Side-chain substitutions in a minibinder for RsfS

The starting design is an 89-residue minibinder that lays its second and third helices against the ribosomal silencing factor RsfS from Cyanophyceae. All structures and binding outcomes described here come from computation, not from measurement.

Target sequence: MSENLPSSPTLVSNNAAKEDESKIAAMLAAEAADDRKGGDILLLDVAEVSYLADYFVIVTGFSKAQVRAIAQSIQEKLETQLQRVPRQIEGQAEGTWVLLDYGDLIVHILMSQEREFYNLEAFWGHAETIKYPLAS

Starting binder sequence: RRRFRRLLNRQSGSESSSFVHLVQRLMETLENAEEEEEEDDEDEEYIREQARYLKELLEKEKKKEDGDDEDLEEYLDDALELVDEFLER

A model of the two together, with the target as the first chain:
């Protein structure tokens, strides 16, 4: 049980609760990536600027094996803690760019070269950026 | 509108399956915005910016492919045409 779950019904609306669920999923995905030492973990709150999703999570992997391990870690954590599985998974066999599409959350795990080339975070230049809290 | 759907249903032989999936998701948002646009001016600005970045993504991929995959090049050309039409509205 989460000790800080909002048990107080200062509840504004069901919309606020739904946004919290998507944010929780994005944060857990970032945590799972960090558990596998994913680099430059970035969360983008795109709910106000995109019809595509509410959150994007972008992670760097430093080998194909690590990209796959990060993808697996995210899938396991979201399934066990939120009972959520991806609607679509792409790129897992090749391992240079794995995309996990949960609908309201899209996770990108890319090797450094691919991340630099596609520069996906530039799509959402107006989005609120949340860097995952690392040692820095 | 039907052109977006034809593009979305078309299979690409590309090795970049994550790229194609992302493009397809972004193209779906353009299709949906055309159907719902008349009521939300603020979302129109963000969708238009998304279309501009989608255009950049498509152009980068087209330069990368150097012509080895004719099916992917045709897909990219078709996608670019639709994105350009959206931006001209």

On the binder's second helix, S18, F19, H21 and L22 cover target strands bearing E90, W97, L99 and H108. Binder R25 forms a salt bridge with target D101, while L26 and T29 meet target L52. The third helix runs from the target's V49–Y51 loop, past W124 and F123, to F117 and Y118.

Each step changes the binder and is compared with the reference, the best design up to that point.

1. What happens with R25Y/D43E, one substitution in each of the two helices? Result: The pair is predicted to be tolerated, and the reference stays. Binder R25 gives up its salt bridge to target D101 and its hydrogen bond to the L52 backbone, and the tyrosine instead lies against target L52, A53 and I106. Binder E43 loses the aspartate's hold on target Y51. The new ring contacts, and a new hydrogen bond from binder Q50 to the target V49 backbone, may offset these losses.

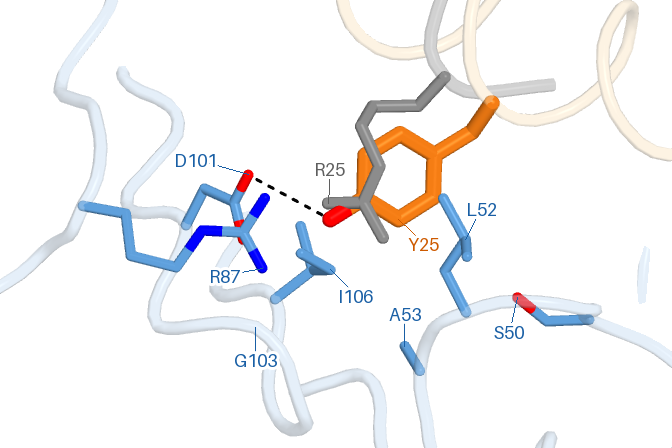
R25Y near target L52, A53, D101 and I106, with the old side chain gray, the new one orange and target residues blue. The close-ups each come from a single predicted structure, whose polar contacts are dashed; the description keeps to bonds found in a majority of the models.

2. How does Y53I, in the third helix, fare? Result: It is predicted to improve binding and joins the reference. The tyrosine touches only target F123, whereas isoleucine reaches both F123 and W124. Binder K60 also gains contact with F123, although Q50 loses W124. A compact, branched hydrocarbon probably fits these aromatic rings better than a long phenol does.

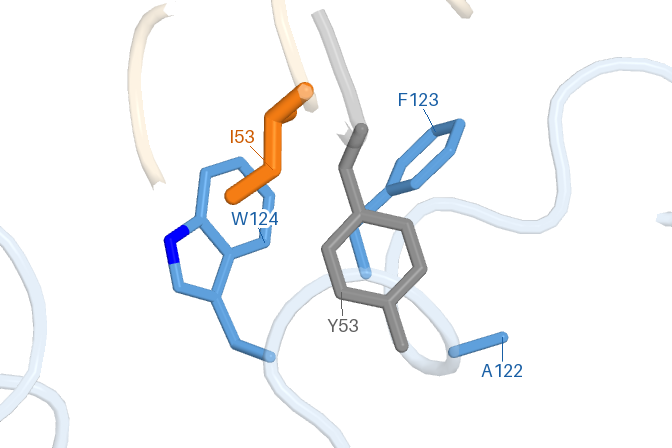
Y53I beside target A122, F123 and W124.

3. What follows from Y46I, earlier in the same helix? Result: This substitution is predicted to be advantageous and is carried forward. In the current reference, binder Y46 hydrogen-bonds to the backbone of target E48 and rests against Y51. Isoleucine drops that bond and sits against target S50 and Y51, suggesting that a close fit to this loop matters more than the hydroxyl.

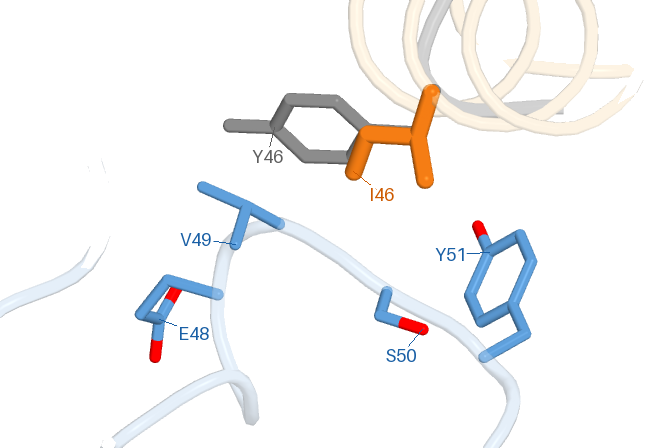
Y46I at the target loop of E48, V49, S50 and Y51.

4. What is the effect of K64R, at the far end of the third helix? Result: Predicted binding is essentially unchanged, so lysine stays. Arginine keeps the contact with target F117 and the hydrogen bond to Y118, and adds a salt bridge to target E114. An ion pair at the edge of an interface competes with water, which may be why it brings no clear gain.

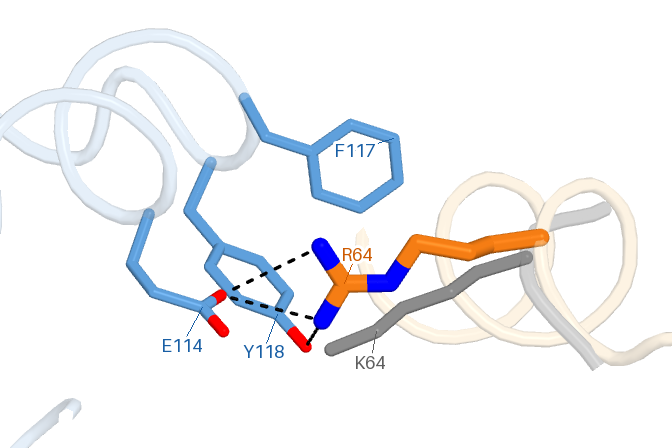
K64R with target E114, F117 and Y118.

5. What does S16H do in the loop before the second helix? Result: It is predicted to be tolerated but is not adopted. The serine's hydrogen bond to target E90 disappears, and histidine finds no lasting partner. Neighboring binder S17 takes over the bond, while binder E15 comes near the like-charged target E94. The loop seems able to rearrange at little net cost.

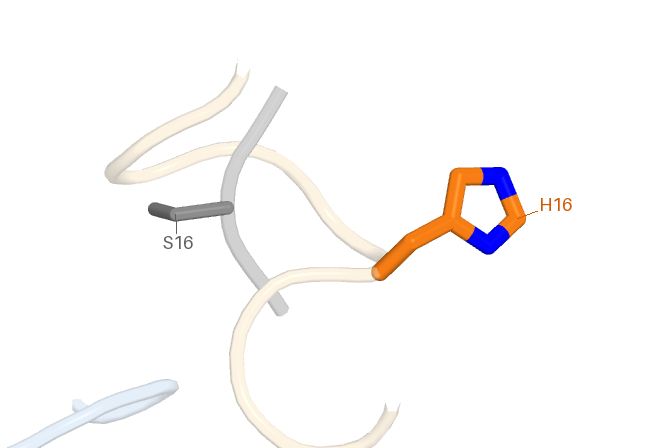
S16H, with the old binder superimposed on the new pose and no target residue near enough to show.

6. How does the design respond to K64I? Result: No appreciable change in binding is predicted, and the reference stands. Isoleucine still touches target F117 but cannot hydrogen-bond to Y118. Since lysine, arginine and isoleucine fare alike, neither that bond nor a positive charge appears essential here.

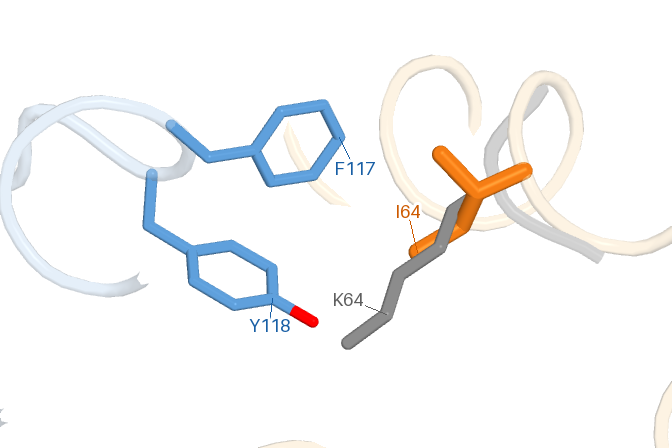
K64I next to target F117 and Y118.

7. What happens with R25Y on its own? Result: It is predicted to impair binding severely and is discarded. The salt bridge to target D101 and the bond to the L52 backbone go, as the tyrosine settles against target L52 and F56 and hydrogen-bonds to S50 and the A53 backbone. Binder L26 trades target L52 for W124, and binder D43 and S16 lose their hydrogen bonds. Step 1 also removed the salt bridge, so the cause may lie in this ring placement and the disturbance around it. That step included D43E and preceded both isoleucines, so the contrast cannot be assigned to any one residue.

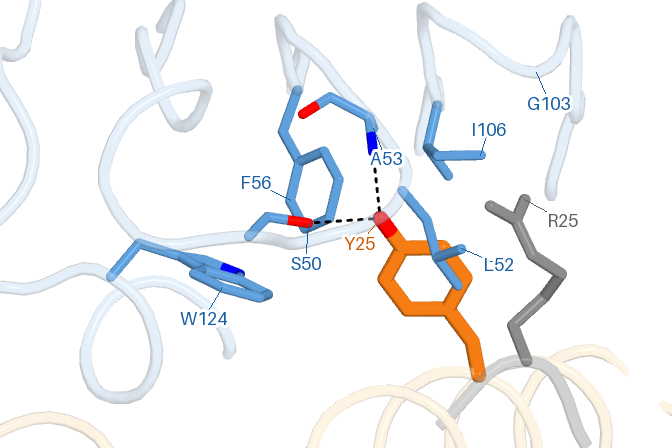
R25Y among target S50, L52, A53 and F56.

8. What comes of I47V/E56H, both in the third helix? Result: Together they are predicted to be damaging, and neither is kept. The shorter binder V47 no longer holds target Y51. The binder also shifts on the target: H56 leaves F123 for Q88 and D101, hydrogen-bonding to the latter. This placement appears less favorable, but either substitution could be responsible.

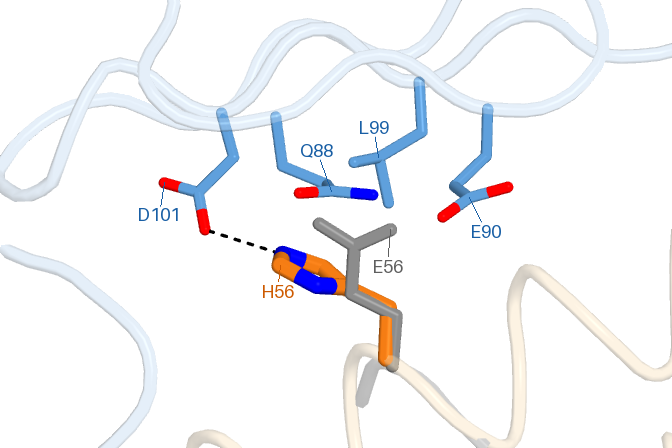
E56H near target Q88, E90, L99 and D101, with the old binder superimposed on the new pose.

9. How does K60F, late in the third helix, compare? Result: Phenylalanine is predicted to impair binding, so lysine remains. Binder K60 lies along target F117 and Y118 and hydrogen-bonds to the F117 backbone. The ring touches F117 and F123 but loses both Y118 and the bond. It may be too bulky and rigid to sit where the lysine does.

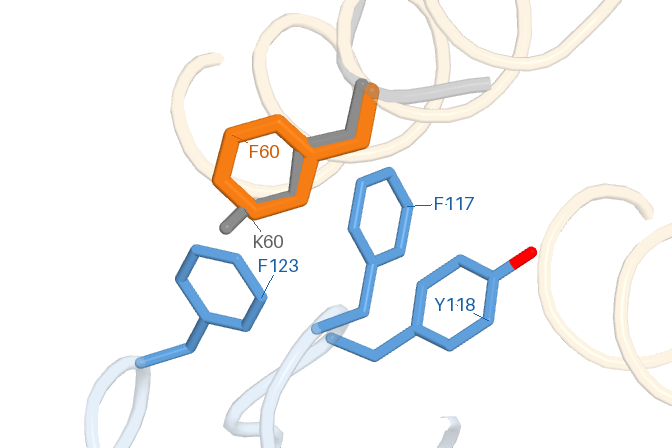
K60F among target F117, Y118 and F123.

10. What does Q50L, midway along that helix, change? Result: The substitution is predicted to be tolerated, leaving the reference as it is. Binder Q50 hydrogen-bonds to target S50 and the Y51 backbone, while leucine merely touches S50. Binder I46 gains target V49 and binder D43 loses some contact with Y51. The glutamine's bonds may do little more than repay the cost of shedding water.

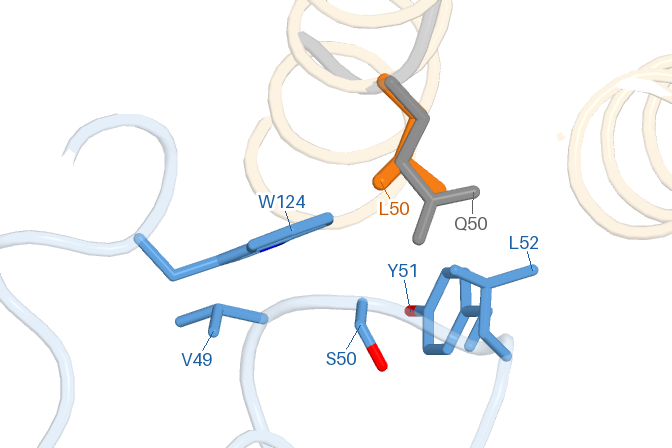
Q50L beside target V49, S50 and Y51.

11. What is the outcome of S18F/D43W, at opposite ends of the interface? Result: The pair is predicted to be highly damaging and is dropped. No reliable placement of the binder emerges, so the new contacts cannot be described. In the reference, binder S18 nestles against target W97 and L99, bonding to their backbone and that of E90, and binder D43 bonds to target Y51. A large ring could plausibly crowd either site, but the two effects are not separated.

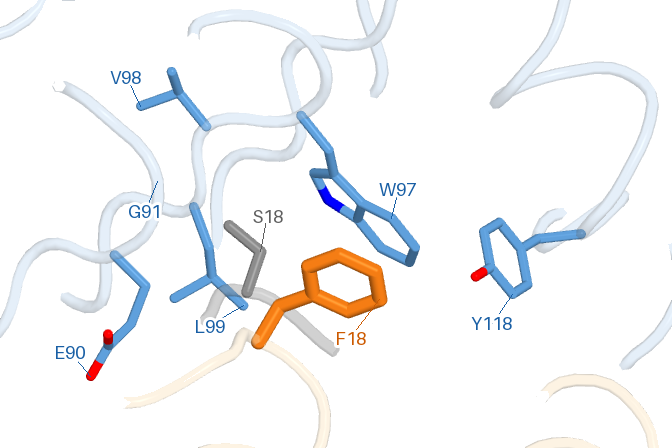
S18F with target E90, W97, V98 and L99.

12. What about the charge reversal E56K in the third helix? Result: It is predicted to be neutral for binding and is not retained. Lysine touches target F123 just as glutamate does. The contact probably relies on the hydrocarbon stem they share, whatever the charge at the tip.

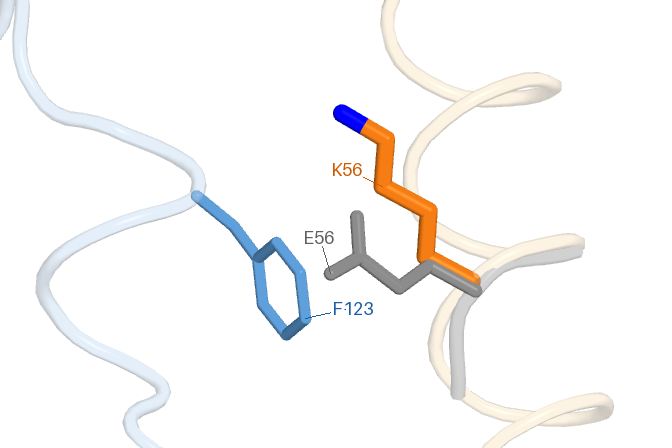
E56K against target F123.

13. How does K60V fare? Result: Valine is predicted to be tolerated, though it does not replace the reference. It loses the hydrogen bond to the target F117 backbone but stays against both F117 and Y118. The missing bond is therefore unlikely to explain step 9 alone, and side-chain shape or contact with Y118 seems more important.

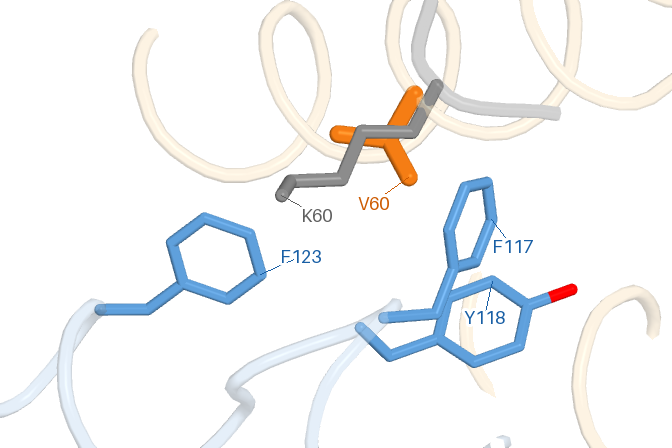
K60V with target F117, Y118 and F123.

14. What follows from S14P/L22F, in the loop and the second helix respectively? Result: The pair is predicted to improve binding, and both enter the reference. Binder L22 touches only target W97, whereas F22 reaches L52, L99, H108 and W124. Binder I46 also gains target V49, while H21 loses some contact with D101. Position 14 makes no persistent target contact either way. Better filling of a largely hydrophobic hollow is a plausible explanation, but proline could contribute by stiffening the loop, and neither is tested alone.

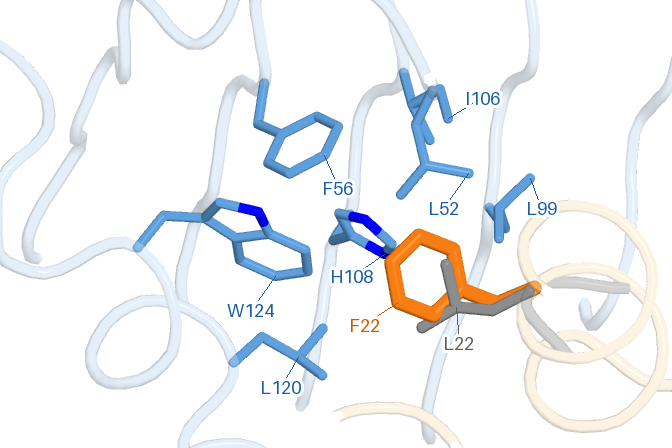
L22F among target L52, L99, H108 and W124.

15. What is the effect of E49Y in the third helix? Result: A large loss of binding is predicted, and glutamate stays. Binder E49 has no regular target partner, while the tyrosine touches target H126 and hydrogen-bonds to the A122 backbone. Meanwhile binder F22 leaves target L52 and L99 for W97, L120 and F123, and binder S18 loses its side-chain fit against L99. The added contact at the edge may come at the expense of the central fit.

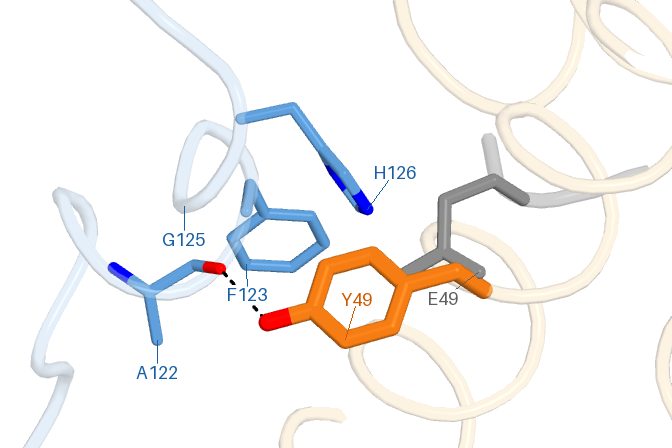
E49Y near target A122, F123 and H126.

16. What happens with S18A/E49Y, one in each helix? Result: This combination is predicted to be tolerated but is not carried forward. Binder A18 lacks the serine's bonds to the target backbone yet still touches W97 and L99. Binder Y49 now bonds to the target F123 backbone and rests against F123 and H126. Only S18A distinguishes this design from step 15, so alanine appears to offset the tyrosine's cost, perhaps by letting the binder settle differently. Its effect without E49Y is unknown.

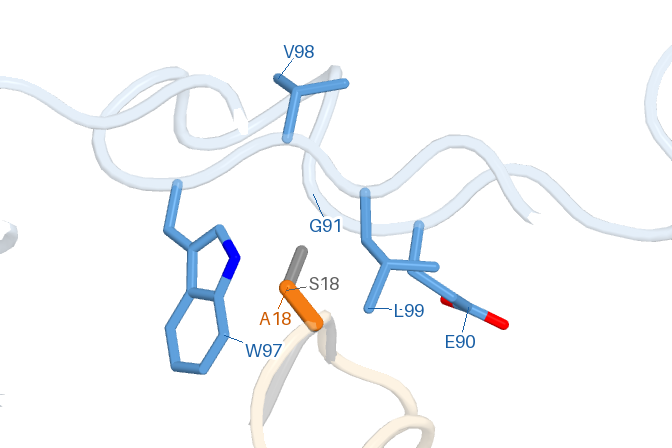
S18A beside target E90, W97 and L99.

17. What does S16A do in the loop before the second helix? Result: Binding is predicted to stay much the same, and serine is kept. In this reference, serine only grazes target E90, and so does alanine. As in step 5, the position seems to contribute little.

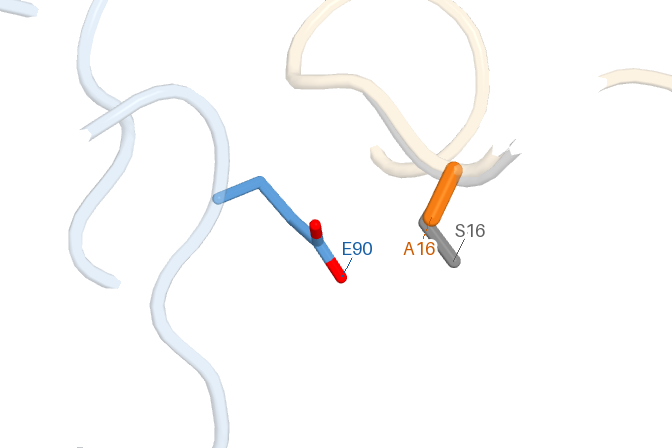
S16A near target E90.

The best design overall carries S14P/L22F/Y46I/Y53I. It is predicted to bind far better than the starting design, with a confidently modelled interface.

Final binder sequence: RRRFRRLLNRQSGPESSSFVHFVQRLMETLENAEEEEEEDDEDEEIIREQARILKELLEKEKKKEDGDDEDLEEYLDDALELVDEFLER

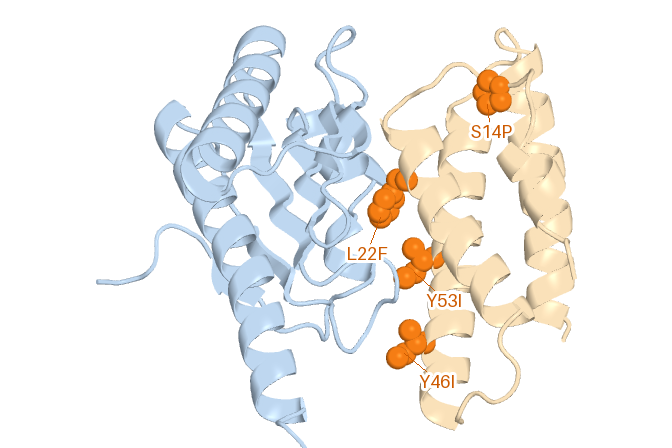
The final complex, with the target pale blue, the binder pale orange and side chains that differ from the start as orange spheres.

For this target, the predictions favor well-fitted hydrophobic side chains over additional polar bonds. The clearest preferences are isoleucine at binder position 53, against target F123 and W124, and at 46, against the V49–Y51 loop. Phenylalanine at 22, among target L52, L99, H108 and W124, is favored in the company of P14. Around these, the predictions support a small residue at binder 18 against target W97 and L99, arginine at 25 facing target D101, and lysine or valine at 60 beside target F117 and Y118. Binder D43 and I47 hold target Y51 in the final model, though neither is varied alone.

Binder positions 16, 50, 56 and 64 accept some changes in polarity or charge with little predicted effect. The predictions disfavor aromatic rings introduced singly at 25, 49 or 60, as well as the pairs S18F/D43W and I47V/E56H. An added contact is best judged by whether the rest of the interface stays seated.